Mutations in a minibinder directed at the sulfurtransferase GlpE

The binder covers a surface of the thiosulfate sulfurtransferase GlpE from Oceanospirillaceae that is formed by a helix and several neighbouring loops. The starting design is a helical protein of 81 residues that meets this surface mainly with its first two helices. All structures and binding effects described here come from prediction, and none from measurement.

Target sequence: MTYTCIDIADALPILEDNAAIVDIRDPASYQTSHMTNAISLNNDNVQEFIDSTDQERPIIVCCYHGNSSKGAAEYLASQGFKQVYSLNGGFSQWSAMFPEQCEAGQA

Starting binder sequence: SIEFLITIVEAGVPEMDFREAIYFYKSLIEVLERQGFDASRFYRRLQSFERMLEEGFEGESEEEAEEYYELFREIIEVVRQ

Modelled complex:
Amino acid sequence: MTYTCIDIADALPILEDNAAIVDIRDPASYQTSHMTNAISLNNDNVQEFIDSTDQERPIIVCCYHGNSSKGAAEYLASQGFKQVYSLNGGFSQWSAMFPEQCEAGQA
Amino acid sequence: SIEFLITIVEAGVPEMDFREAIYFYKSLIEVLERQGFDASRFYRRLQSFERMLEEGFEGESEEEAEEYYELFREIIEVVRQ
């Protein structure tokens, strides 16, 4: 199983098709601002996410700048998810392009 | 599973910036502490990295990246015991 790196523009139609969004950044960064409907994903809850999420559901992985999300996407693909994407530019670029499609709060 | 964190760092370390590295290293060290490992030597190294971040270093040189690789590798050696 492998993942795909995608640019933000290519992620938009996948998001419209009910993709799960997972944010692997630290809790304070997530709480300050994250992509609308993103789930905070970490080592404590990753297995619960895997067990409760349909393997056919597309997953978009967001980090700070698009680097660490590659490893998280690789891990999820190894767990059986069929459509796993690493978001190029991460939350930094997303928030610059779509500031109104971000939200604050705890997971 | 600690394998989630290991995969994140192994795939990202060549391009991961200093701030990202510190967060994931903290997460790895916390897992080790929960398993009963004495992680004090890793914590001291992490504090050194945190001071570098406060001073504005981004971890951009190959020598600085190698320091991150060495700390990661040492942590992983303990994790895989």

Each mutant is made from, and compared with, the parent sequence, meaning the best design up to that point. Mutated residues always belong to the binder.

The first mutant combines Ser1 to Leu with Glu20 to Gln. Ser1 makes a backbone hydrogen bond to target Asn43, while Glu20, in helix 2, rests against target Tyr64 and hydrogen bonds to Ser68. Predicted binding is impaired. Leu1 only grazes target Asn43 and Tyr75, and Gln20 lies against Asp26 and Tyr64. The hydrogen bonds at both positions are gone, which may explain the loss, but the two mutations cannot be judged separately.

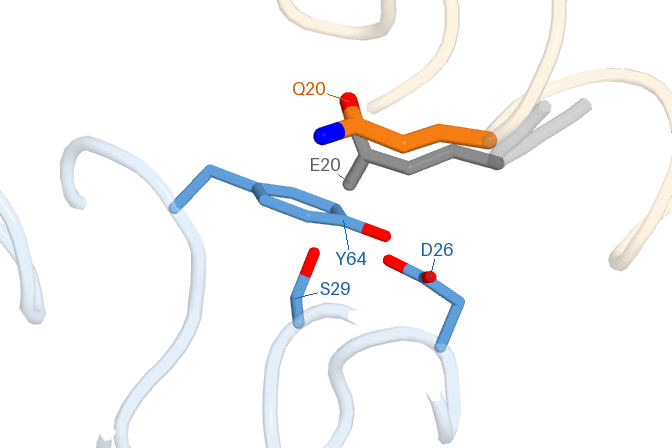
Glu20 to Gln near target Asp26, Ser29 and Tyr64, with the old binder overlaid on the new pose, the old side chain gray, the new one orange and target residues blue. Each close-up shows one of several predicted models, with close polar atoms joined by dashes; the description keeps to bonds found in a majority of the models.

Thr7 to Leu alters a helix 1 residue that sits against target Gly71, Glu74 and Tyr75. Relative to the parent sequence, the computed outcome is a gain in binding. Leucine keeps the same partners, and binder Ile8 trades contact with target Ser68 for Ile24. A larger nonpolar side chain probably covers the exposed glycine and the tyrosine ring better, and leucine also favors a helix more than threonine does. Leu7 is carried forward.

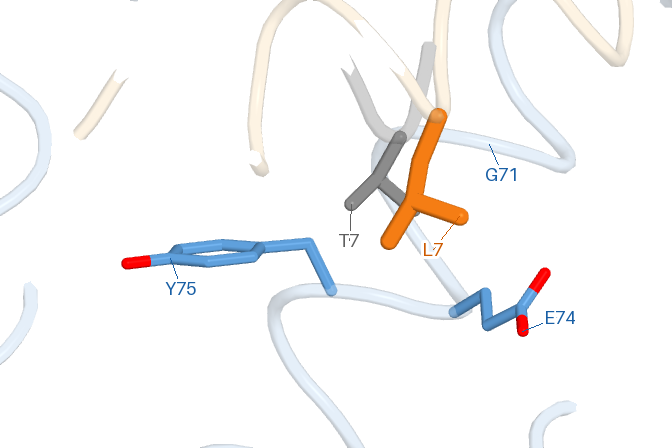
Thr7 to Leu beside target Gly71, Glu74 and Tyr75.

Leu53 to Gln falls in helix 3, at a position with no persistent target contact. Introduced into the parent sequence, it produces essentially no net change in predicted binding. Glutamine also stays clear of the target, so the site appears to tolerate a polar residue. The parent sequence keeps Leu53.

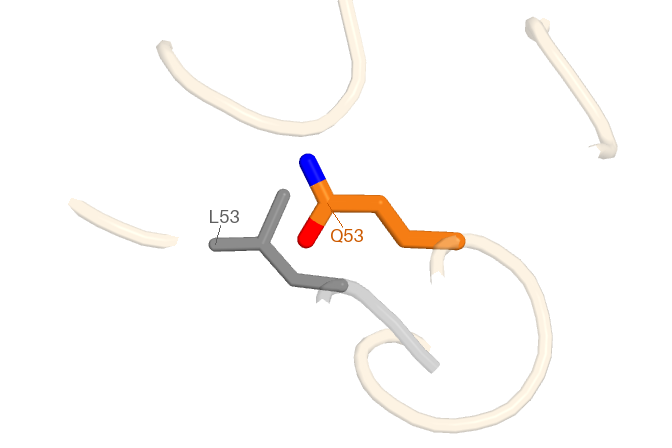
Leu53 to Gln, with no target residue near enough to show.

Glu20 to Gln is next paired with Arg73 to Asn. Glu20 touches target Tyr64 and hydrogen bonds to Ser68, whereas Arg73, in helix 4, lies off the interface. The modelled effect on binding is an improvement. Gln20 keeps the Tyr64 contact without the hydrogen bond, and Asn73 makes no contact. Binder Phe24 shifts from target Ile24 to Tyr64, and binder Glu15 gains contact with His65. Removing a charge beside Glu15 may help it settle against this loop. However, Gln20 also appears in the unfavorable first mutant and is never tested alone, so neither mutation can be credited. Both enter the parent sequence, which now also places binder Glu30 near the like charge of target Asp44.

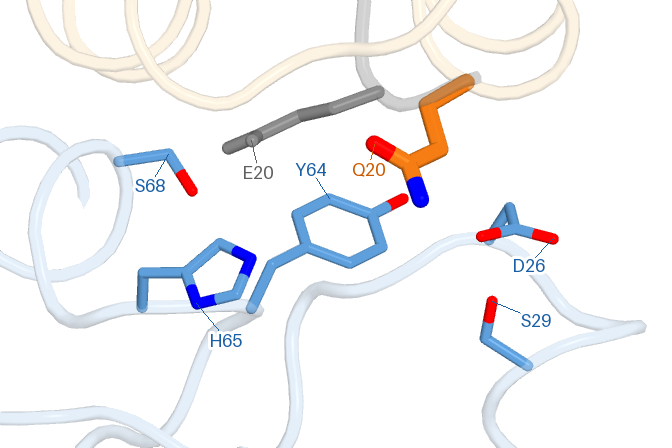
Glu20 to Gln among target Asp26, Ser29, Tyr64, His65 and Ser68.

Asp17 to Pro changes the loop between helices 1 and 2, where the aspartate has no steady hold on the target. The resulting protein is predicted to bind far more loosely than the parent sequence. Proline reaches target Tyr64 and His65, but binder Glu15 loses its packing against His65 and Asn67, and binder Phe24 leaves Tyr64. The rigid ring probably reshapes the loop at the expense of its neighbours.

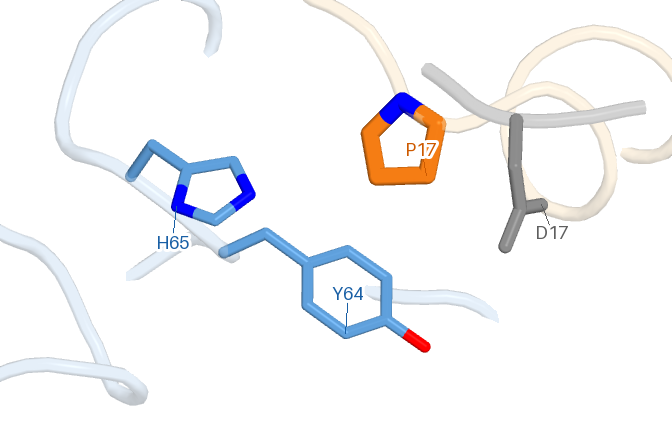
Asp17 to Pro next to target Tyr64 and His65.

Glu3 to Met is made together with Val31 to Asn. Glu3, in helix 1, leans on target Tyr75, and Val31, in helix 2, just brushes target Asn43. In predicted binding, this mutant is impaired. Both new residues keep the old partners, so the contacts offer little explanation. Asparagine is a poor helix former, although either mutation could be responsible.

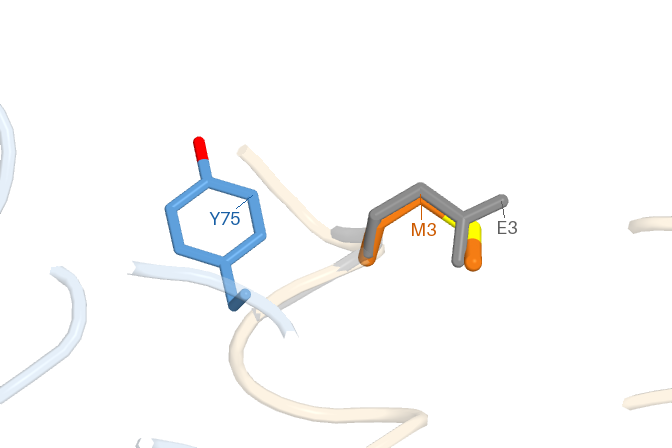
Glu3 to Met beside target Tyr75.

Leu5 to Phe replaces a helix 1 residue that contacts target Asn43. Against the parent sequence, the computed outcome is a large loss of binding. The ring touches target Asn42 as well as Asn43, while binder Leu7 loses contact with Glu74. A bulky aromatic group may fit poorly against this polar loop and nudge the helix out of place.

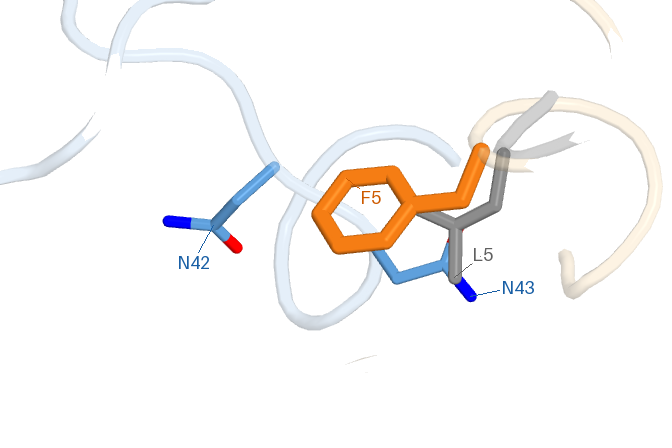
Leu5 to Phe against target Asn42 and Asn43.

Ala11 to Gln concerns a helix 1 residue in light contact with target Asn67, Ser68 and Gly71. Placed in the parent sequence, it produces a large drop in predicted binding. Glutamine skims the same residues and Lys70 without forming a steady hydrogen bond. The helix probably passes too close to the target here to accommodate a long polar side chain.

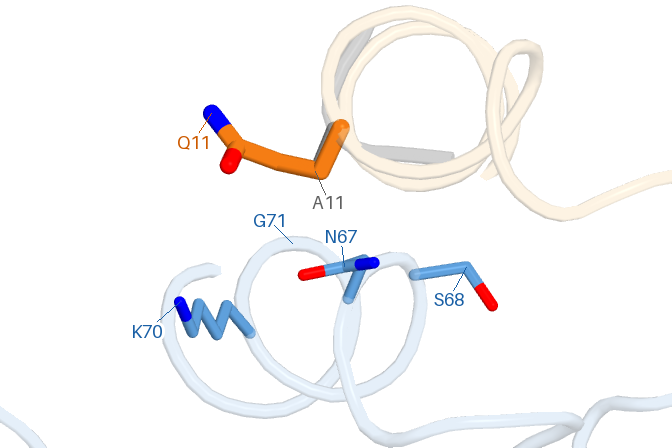
Ala11 to Gln facing target Asn67, Ser68, Lys70 and Gly71.

Gln47 to Arg adds a positive charge to helix 3, away from the interface. The modelled effect on binding is a reduction. Arginine does not engage the target either. Binder Glu30 is no longer close to target Asp44, but that should relieve repulsion, so the contacts do not account for the result.

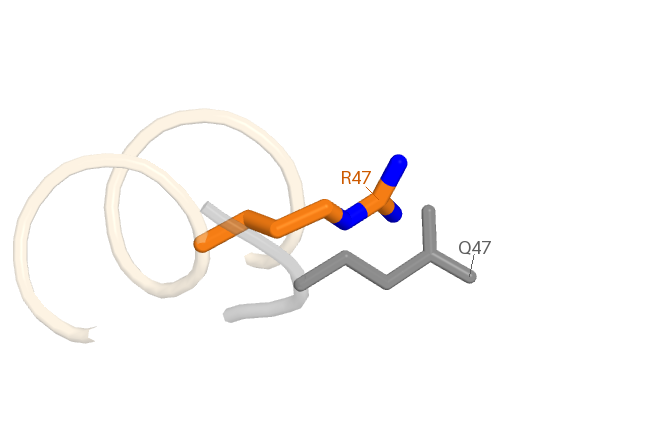
Gln47 to Arg, with no target residue within drawing range.

Arg19 to Ser shortens a helix 2 side chain that has no lasting contact with the target. This mutant is expected to be a much looser binder than the parent sequence. Serine makes no contact either. It may weaken the start of helix 2, although the interface reveals no direct cause.

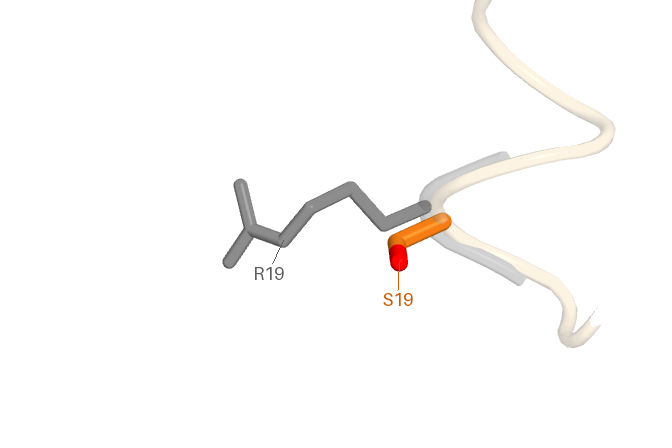
Arg19 to Ser, with no target residue close by.

Glu15 to Asp is combined with Asp17 to Pro. Asp17 is free of the target, whereas Glu15, at the end of helix 1, lies against target Tyr64, His65 and Asn67 and hydrogen bonds to the backbone of His65, Gly66, Asn67 and Ser68 and to the Ser68 side chain. Predicted binding is severely impaired. Asp15 holds only a hydrogen bond to Asn67, Pro17 again meets Tyr64 and His65, and the salt bridge from binder Arg34 to target Asp44 disappears. Aspartate seems too short to reach into the loop, but Pro17 alone already causes a large predicted loss.

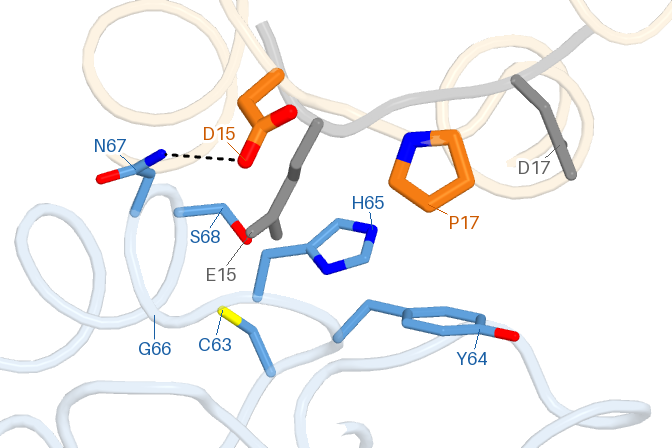
Glu15 to Asp and Asp17 to Pro at the target loop spanning Cys63 to Ser68.

Glu15 to Asp is then paired with Arg19 to Ser, again changing the glutamate bonded to the target loop, along with an arginine that makes no contact. Compared with the parent sequence, the computed outcome is a large loss of binding. Asp15 touches target His65 and Asn67 and hydrogen bonds to Asn67, but the backbone bonds and the Arg34 salt bridge are again missing. Ser19 stays off the target. Because Ser19 is strongly unfavorable by itself, the cost of the shorter acid remains uncertain.

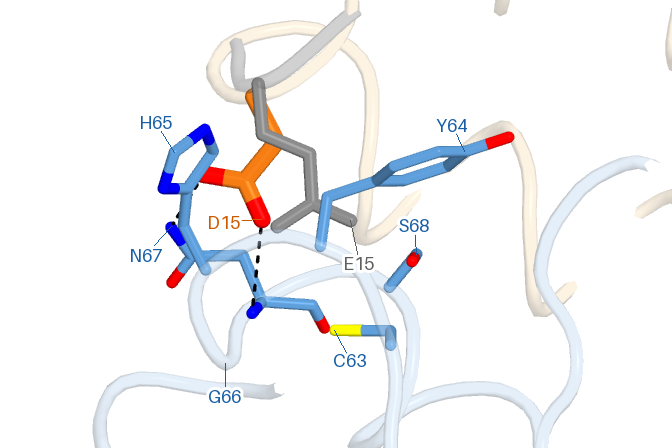
Glu15 to Asp beside target residues Cys63 to Ser68.

Glu64 to Gln removes a charge from binder helix 4, which has no steady contact at this position. In the parent sequence, it produces a steep fall in predicted binding. Glutamine likewise stays off the target, and the contacts leave the result unexplained.

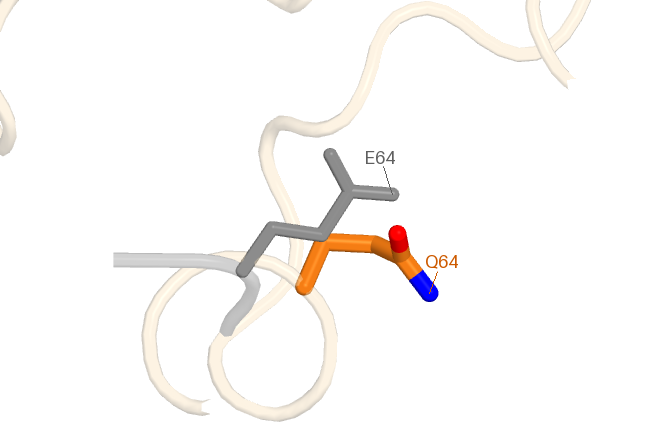
Binder Glu64 to Gln, with no target residue near enough to draw.

Tyr43 to Lys lies in binder helix 3, outside the interface. Its modelled effect on binding is a reduction. Lysine gains no target partner and the interface is unchanged, so any cost may lie in the binder's own packing.

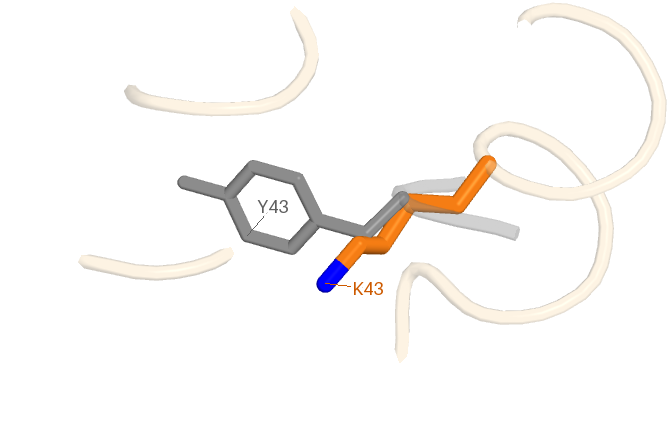
Binder Tyr43 to Lys, with no target residue in range.

Glu60 to Met affects the loop before helix 4, also without a stable target contact. The resulting binder is predicted to be far weaker than the parent sequence. Methionine does not reach the target. An exposed nonpolar group may be unfavorable here, but the contacts give no reason.

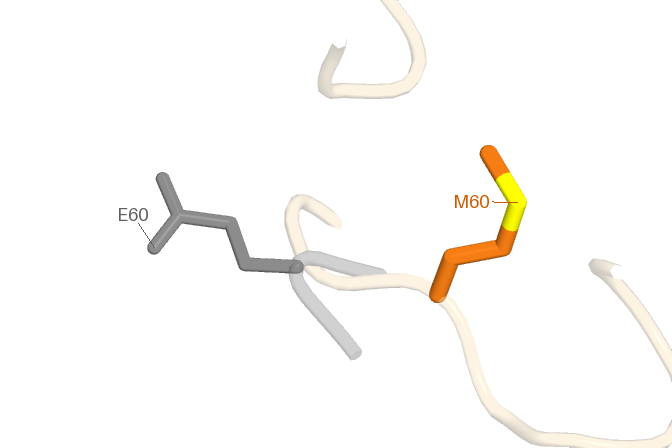
Glu60 to Met, with the old binder overlaid on the new pose and no target residue nearby.

Leu7 to Trp enlarges the side chain that covers target Gly71, Glu74 and Tyr75. Predicted binding is greatly impaired. Tryptophan touches the same residues, but binder Ser1 loses its contact with Tyr75. Since leucine outperforms both threonine and tryptophan, this patch seems to suit a nonpolar side chain of moderate size.

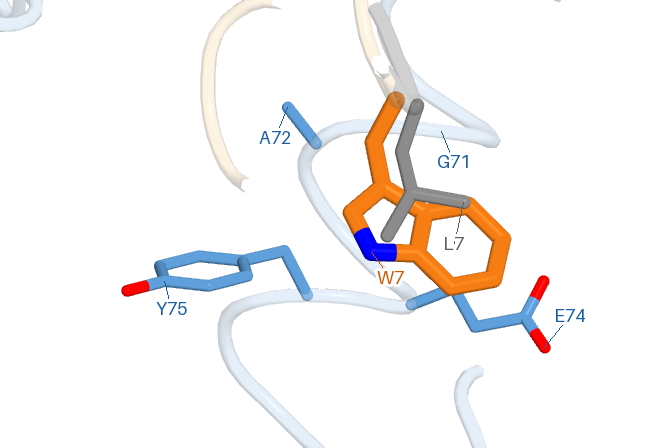
Leu7 to Trp against target Gly71, Ala72, Glu74 and Tyr75.

The best design overall carries Thr7 to Leu, Glu20 to Gln and Arg73 to Asn. It is predicted to bind far better than the starting design, and its interface is modelled with confidence.

Final binder sequence: SIEFLILIVEAGVPEMDFRQAIYFYKSLIEVLERQGFDASRFYRRLQSFERMLEEGFEGESEEEAEEYYELFNEIIEVVRQ

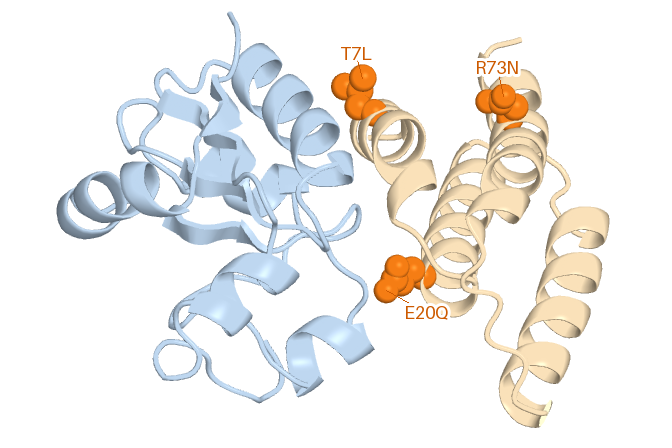
The final complex, with the target pale blue, the binder pale orange and the side chains that differ from the start as orange spheres.

For this target, the predictions favor a first helix with closely fitted nonpolar side chains. Binder Phe4, never varied, spans target Leu41, Asn42, Asn43, Val46, Ala72 and Tyr75, and Ile8 meets Ile24 and Ala72. Leucine is preferred at positions 5 and 7, and alanine at 11. The main polar anchor appears to be binder Glu15, long enough to hydrogen bond along the target backbone from His65 to Ser68. From helix 2, Gln20 and Phe24 contact target Tyr64, Tyr23 covers Asp26 and Pro27, and Arg34 pairs with Asp44, although the value of Gln20 is not established apart from Asn73.

The predictions disfavor aromatic bulk at binder positions 5 and 7, a long polar residue at 11, proline at 17 and probably a shorter acid at 15. They also argue for keeping binder Arg19, Tyr43, Gln47, Glu60 and Glu64, since the replacements tried weaken modelled binding even without direct contact with the target.